# Minibinder substitutions against a MIP18 family-like domain-containing protein

Target sequence: MISEKLILTALKHVLDPEIGINIVDLGLIYEVKVENGDVHIKMTMTTPGCPLHASISKGAEEAVKQLPGVDSVKVDLVWAPPWTPDRLSDWAKKQLGR

Starting binder: RKRRLRRVLRTLKNAVKDLDEDDRRKALREAIEEAKEIIEEMDDEDEVRRRLYIRILEDALEMLDEDDPEEALEIFYVHMRFLLRR

Predicted complex (target, then binder):
């Protein structure tokens, strides 16, 4: 049985390689919806126009696809609301000197 | 590395079959700490990946006292799935 919490658990294994921190700690995940094995993720990037956006979004899709009970995954990159450093987890803020 | 991590997972799965809730939480804590030690001991050139895994296991330890024990086990099993892939 797949849940939002287990999907977020999988997403913690997806790294932003420029920053070296996982995309959940970076606050990049805006929304996770789960309906009967169909998963829809809204996520963003720390910088508009980041050239790694395709590889990071693909990594998120693949991480979630591996979970039992997931039939499909759609990752939407969104730019509104814009990401700000306030979205960082407390741990991530500490790592980045905030 | 993977062989040692698989042993941690197998040991935990076997142990929790016979344990009550408090002892399951203790067994899970020991499993997370052992997995963390295994990752820390790796002579691994990919330091960024090693730091990721350490952060994940530290987060799991922090959440262990907050989560329902059975949910905490499911979360750890997902983490191990990723640590053992590849």

All structures and binding changes were predicted by a computational model, not measured.

## 1. R55H

As modelled, R55H was a gain for binding over the starting design. Arg55, on binder helix 3, had formed a salt bridge with target Asp25 and rested against Trp91. His55 hydrogen-bonded to Asp25 and packed against both residues, suggesting that a compact polar ring fitted here better than a long charged chain. This variant became the current lead.

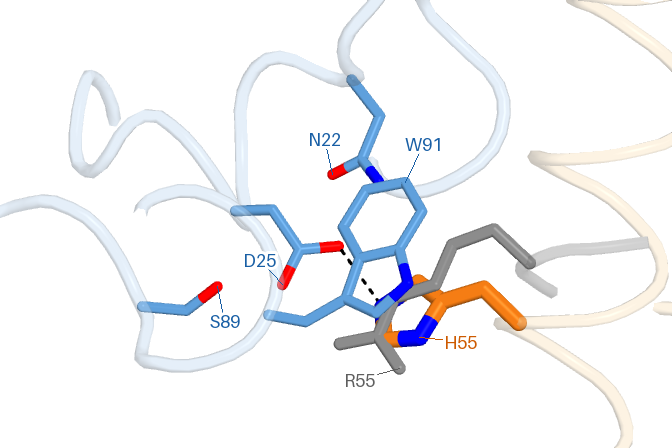
R55H, with the old side chain in gray, the new one in orange, and target Asn22, Asp25, Ser89 and Trp91 in blue. Only one of the repeated predictions is pictured each time, with dashes for its possible hydrogen bonds; only those that persist from model to model count as bonds in the text.

## 2. R85N

According to the prediction, R85N made the binder no better or worse at holding the target. Arginine and asparagine at this helix 4 position both only grazed target Gln66, so there was apparently little to lose. The substitution was not kept.

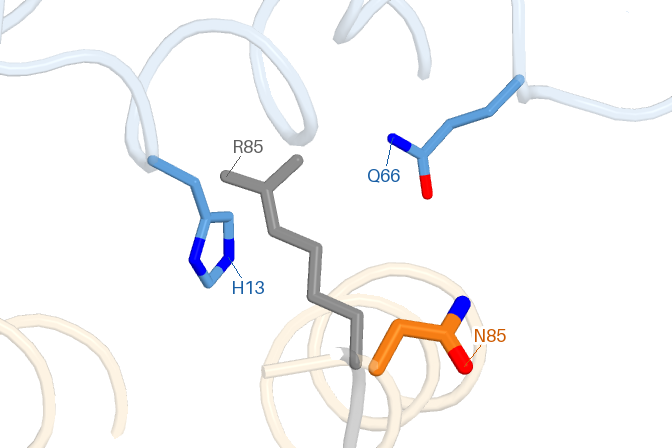
R85N with target His13 and Gln66.

## 3. I75V and H79A

Compared with the current lead, the binder carrying I75V and H79A showed a large loss of predicted affinity and was dropped. On helix 4, His79 had packed against target Thr9 and His13 and hydrogen-bonded to the latter, which Ala79 scarcely reached. Binder position 75 made only glancing contacts before and after, so H79A was the likelier cause, though it was not tested alone.

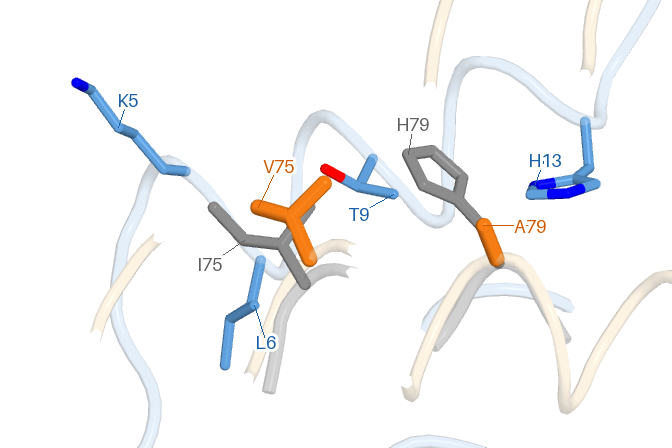
H79A and I75V with target Lys5, Leu6, Thr9 and His13.

## 4. D67E and H79Y

For the variant with D67E and H79Y, computed affinity declined sharply. Glu67, in a binder loop, preserved the salt bridge to target Lys5. Tyr79 still lay against target His13 but lacked histidine's hydrogen bond to it and the contact with Thr9, suggesting that an aromatic ring alone was insufficient. Neither substitution was kept.

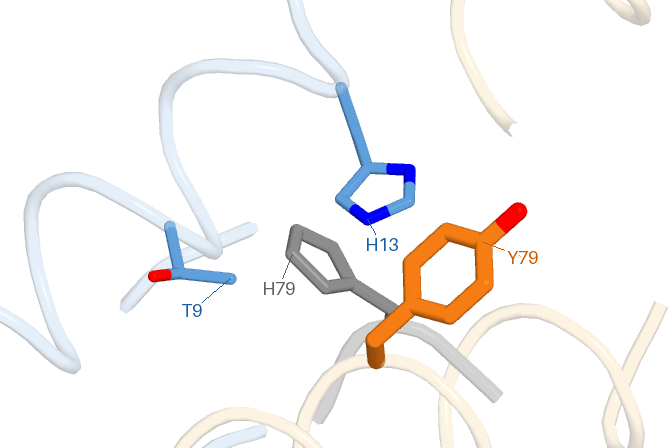
H79Y with target Thr9 and His13.

## 5. R51Y and I56L

With R51Y and I56L, predicted binding was about equal to that of the current lead, which stayed in place. On helix 3, Tyr51 retained arginine's contact with target Trp91 and added a hydrogen bond to Gln95, without evident benefit. Leu56 covered target Lys12 and His13 as the similarly hydrophobic isoleucine had.

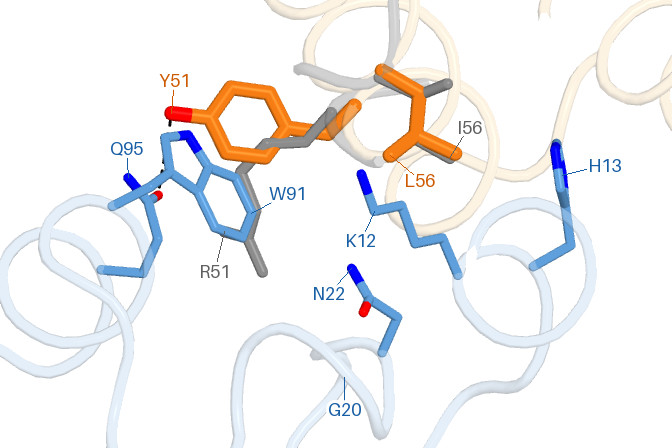
I56L and R51Y with target residues including Lys12, His13, Trp91 and Gln95.

## 6. L52Q and E71Y

In the model, L52Q with E71Y was a loss for binding, and the pair was discarded. On helix 3, Gln52 kept leucine's contact with target Leu15 and added hydrogen bonds to Asn22 and the Gly20 backbone. On helix 4, Tyr71 still touched target Lys5 but could not form glutamate's salt bridge, and binder Asp67 lost its bridge too. Weaker pairing with Lys5 may have outweighed the new bonds.

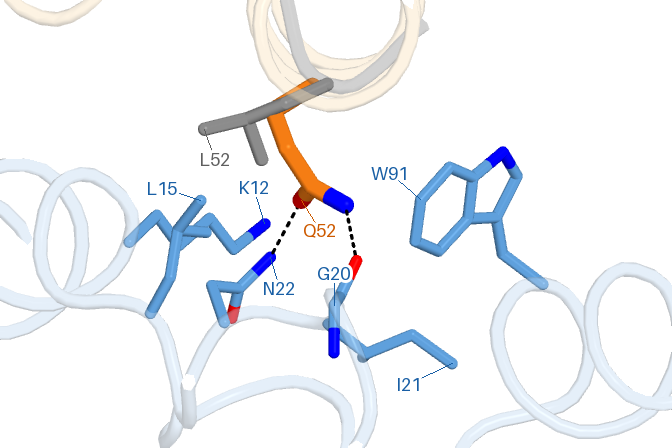
L52Q with target residues including Leu15, Gly20, Asn22 and Trp91.

## 7. R51H and E71K

R51H and E71K together were predicted to make the binder much worse at holding the target. His51 lost arginine's contact with target Trp91, while Lys71 replaced the salt bridge to target Lys5 with a second positive charge. Repulsion was a plausible cause, although the two effects could not be separated. Neither was carried forward.

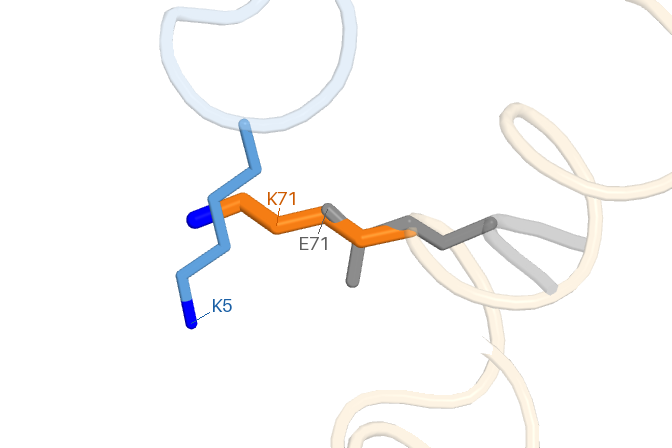
E71K with target Lys5.

## 8. H55E

Relative to the current lead, the binder carrying H55E showed a steep drop in modelled affinity. Glu55 gave up histidine's hydrogen bond to target Asp25 and its packing against Asp25 and Trp91. It also brought a negative charge close to that aspartate, which probably repelled it. The binder kept His55.

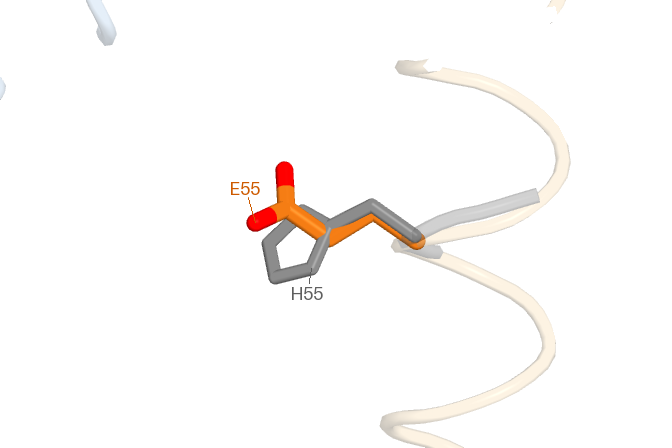
H55E, with the old binder laid onto the new pose.

## 9. D43P and F82L

For the variant with D43P and F82L, expected affinity held steady. Binder loop position 43 had no lasting target contact in either form. On helix 4, Leu82 kept phenylalanine's contacts with target His13 and Ala63 and traded Ala10 for Gln66, so a smaller hydrophobic side chain seemed adequate. The current lead was unchanged.

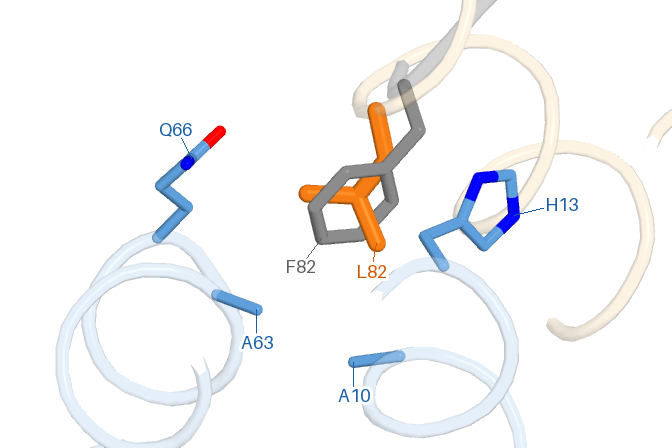
F82L with target Ala10, His13, Ala63 and Gln66.

## 10. L52N and A60I

Predicted binding with L52N and A60I was better than that of the current lead. Leu52 had rested against target Leu15 and Asn22. Asn52 kept the Leu15 contact while hydrogen-bonding to Asn22 and the backbone of target Lys12. Ile60, also on helix 3, made no stable target contact.

The short amide's new bonds offered the most direct explanation, but an indirect effect of Ile60 remained possible. Nearby, binder Tyr53 gained contact with target His13, and binder Ile75 with target Lys5 and Thr9. Both substitutions joined R55H in the current lead.

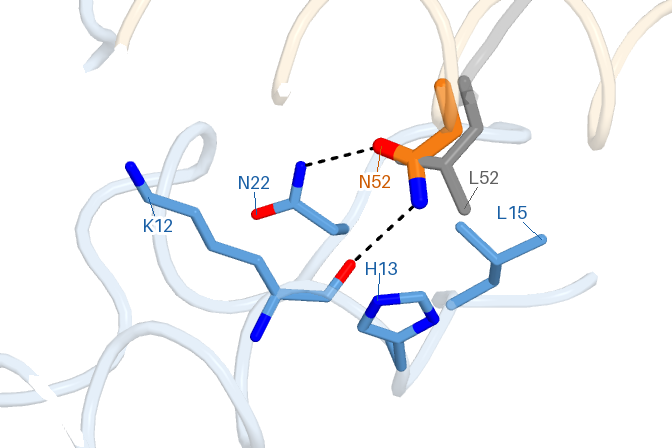
L52N with target Lys12, His13, Leu15 and Asn22.

## 11. H79Y

As computed, H79Y alone was a major loss for binding and was rejected. Binder His79 had hydrogen-bonded to target His13, whereas Tyr79 merely leaned on it. Tyrosine is longer and lacks ring nitrogens, so it probably could not reproduce the geometry of that bond.

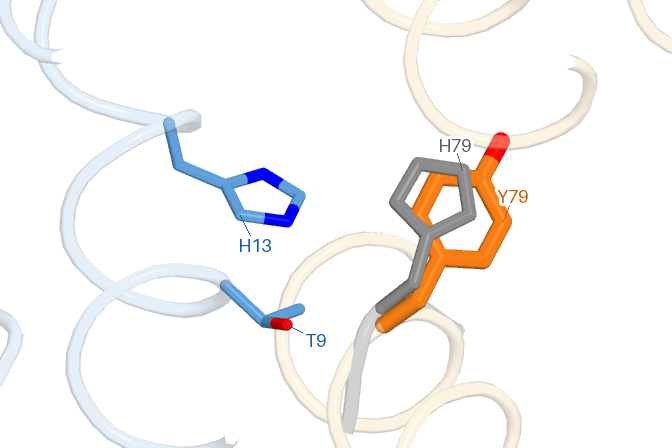
H79Y with target Thr9 and His13.

## 12. E71P

According to the prediction, E71P made the binder worse at holding the target. Glu71 had packed against target Lys5 and formed a salt bridge with it, and proline did neither. Lacking a backbone amide hydrogen, proline may also have unsettled helix 4. Glu71 was retained.

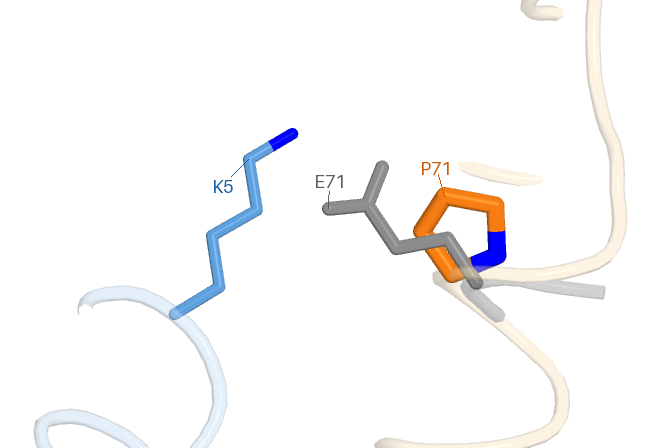
E71P with target Lys5.

## 13. D67N

Against the current lead, the binder carrying D67N showed essentially no change in predicted affinity. Neutral Asn67 lost the loop's salt bridge and only brushed target Lys5. That bridge seemed dispensable, perhaps because binder Glu71 still paired with the same lysine. The substitution was not adopted.

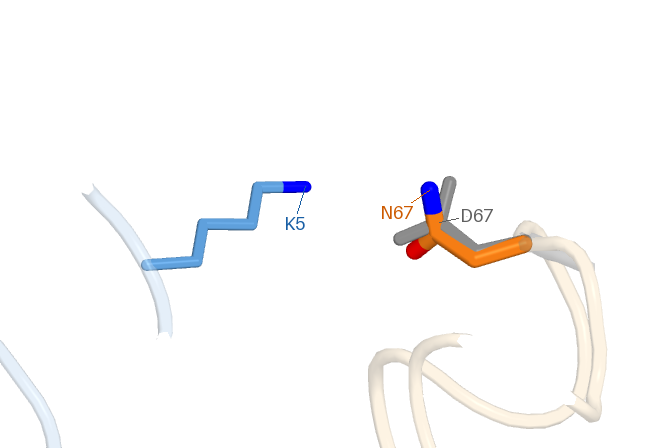
D67N with target Lys5.

## 14. R86Q

For the R86Q variant, modelled affinity stayed level. Neither arginine nor glutamine at the binder's last position made a persistent target contact, which probably explained why removing the charge mattered little. The current lead stood.

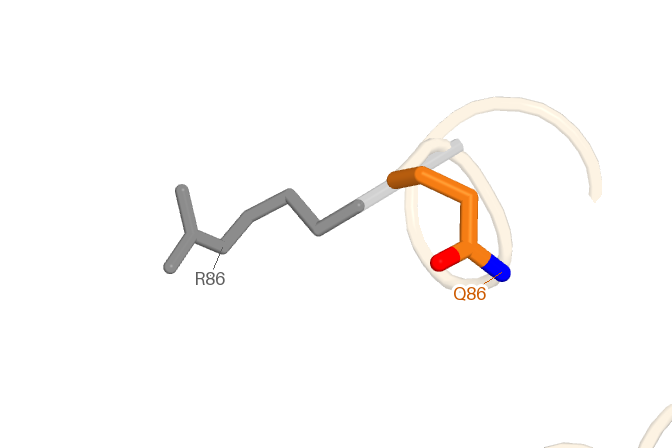
R86Q in close-up.

## 15. H79Y and R85N

With H79Y and R85N, binding was expected to be far worse than that of the current lead. Tyr79 again lacked the hydrogen bond to target His13, and Asn85 lost arginine's hydrogen bond and packing with target Gln66. The earlier single substitutions pointed to H79Y as the main cause. Both were dropped.

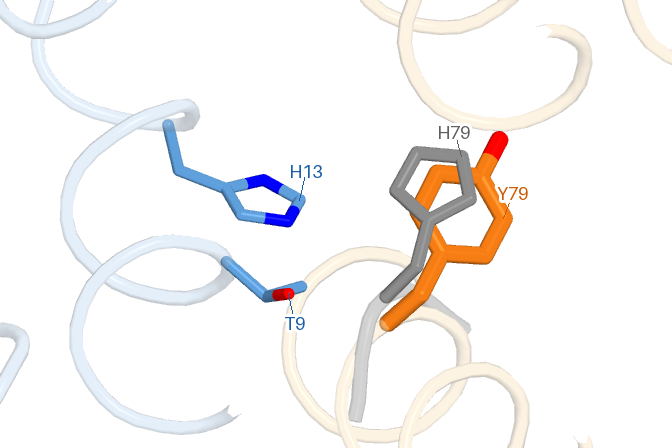
H79Y with target Thr9 and His13.

## 16. E71Q and F82M

In the model, E71Q with F82M made little difference to binding and was not kept. Gln71 replaced the salt bridge to target Lys5 with a hydrogen bond, suggesting that a neutral polar partner could suffice. Flexible, hydrophobic Met82 still covered target Ala10, His13 and Ala63, though no longer Gln66 or Leu67.

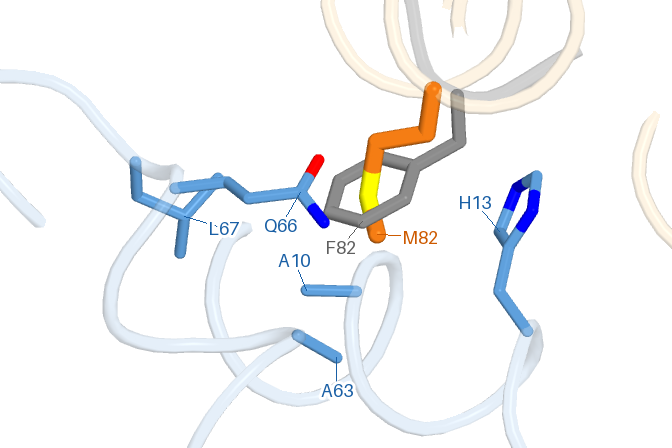
F82M with target Ala10, His13, Ala63, Gln66 and Leu67.

## 17. Y53R

Y53R was predicted to leave the binder's hold on the target about the same. On helix 3, Tyr53 had lain against target His13, while Arg53 found no regular partner on the target. The ring's contact appeared optional, or was offset by a new one between binder Met63 and target Lys5. Tyr53 stayed.

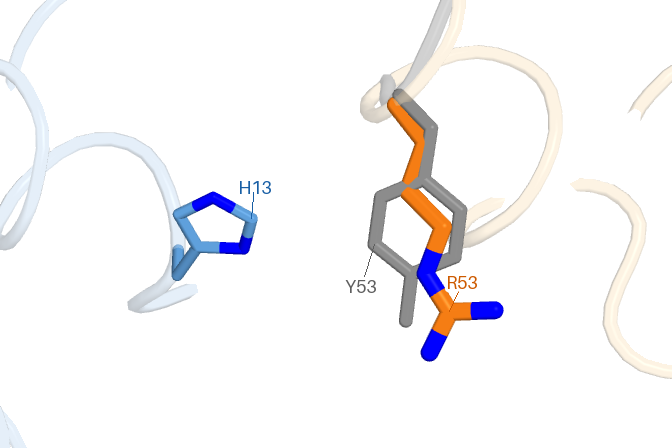
Y53R with target His13.

## 18. R51K and R81H

Compared with the current lead, the binder carrying R51K and R81H showed similar computed affinity and was set aside. Lys51 lost arginine's hydrogen bond to the target Gly20 backbone and only skimmed Trp91 and Gln95. On helix 4, His81 hydrogen-bonded to target Gln66, whose backbone arginine had bound, but lost the Pro68 contact. Neither arginine seemed essential.

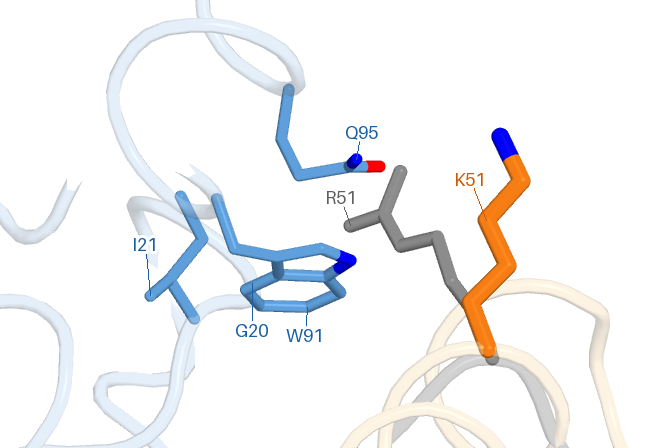
R51K with target Gly20, Ile21, Trp91 and Gln95.

## 19. M63E and I75E

Predicted binding with M63E and I75E roughly matched that of the current lead. On helix 3, Glu63 formed a salt bridge with target Lys5, which methionine had hardly reached. Glu75 exchanged isoleucine's contacts with target Lys5 and Thr9 for one with Leu6. A gain and a loss may have cancelled, or both may have been minor. Neither substitution was kept.

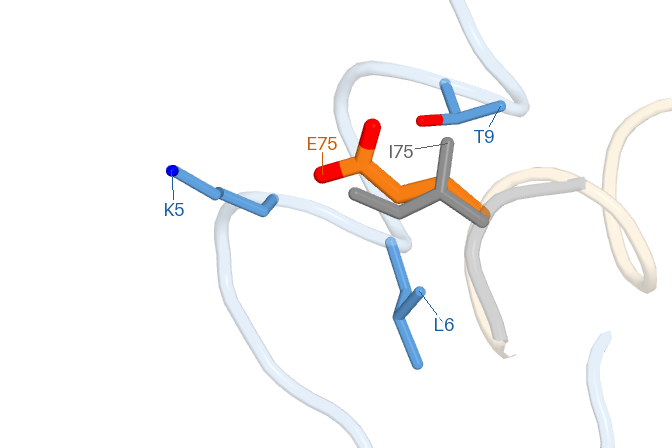
I75E with target Lys5, Leu6 and Thr9.

## The final design and what the target wants

The best design overall carried L52N, R55H and A60I and was predicted to bind better than the start, with a confidently modelled interface.

Final binder: RKRRLRRVLRTLKNAVKDLDEDDRRKALREAIEEAKEIIEEMDDEDEVRRRNYIHILEDILEMLDEDDPEEALEIFYVHMRFLLRR

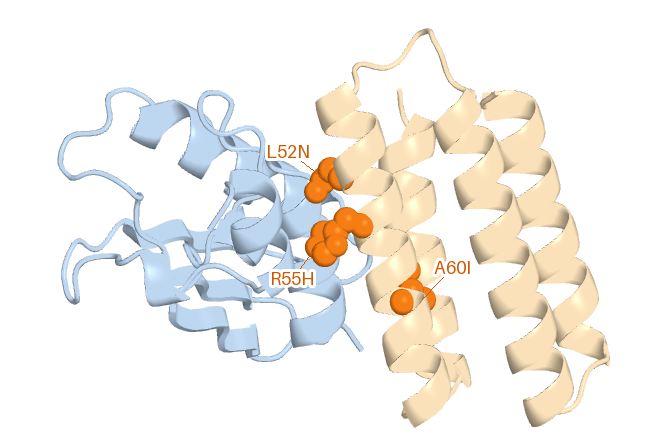
The final complex, with the target in pale blue, the binder in pale orange, and the side chains changed by L52N, R55H and A60I as orange spheres.

On binder helix 3, the predictions favored compact polar side chains. Histidine at 55 hydrogen-bonded to target Asp25 while resting against Trp91. Asparagine at 52 linked target Asn22 and the Lys12 backbone, though it was only tested together with Ile60.

On helix 4, they favored histidine at 79 to hydrogen-bond with target His13, and glutamate at 71 to engage target Lys5, with glutamine apparently tolerated. Position 82 suited a sizeable hydrophobic residue against target His13 and Ala63, whether phenylalanine, leucine or methionine. Binder positions 51, 53, 67, 81 and 85 could shed contacts at little predicted cost.

The predictions argued most clearly against glutamate at binder position 55, tyrosine at 79 and proline at 71. Alanine at 79 and lysine or tyrosine at 71 also looked unfavorable, although that evidence came only from paired substitutions.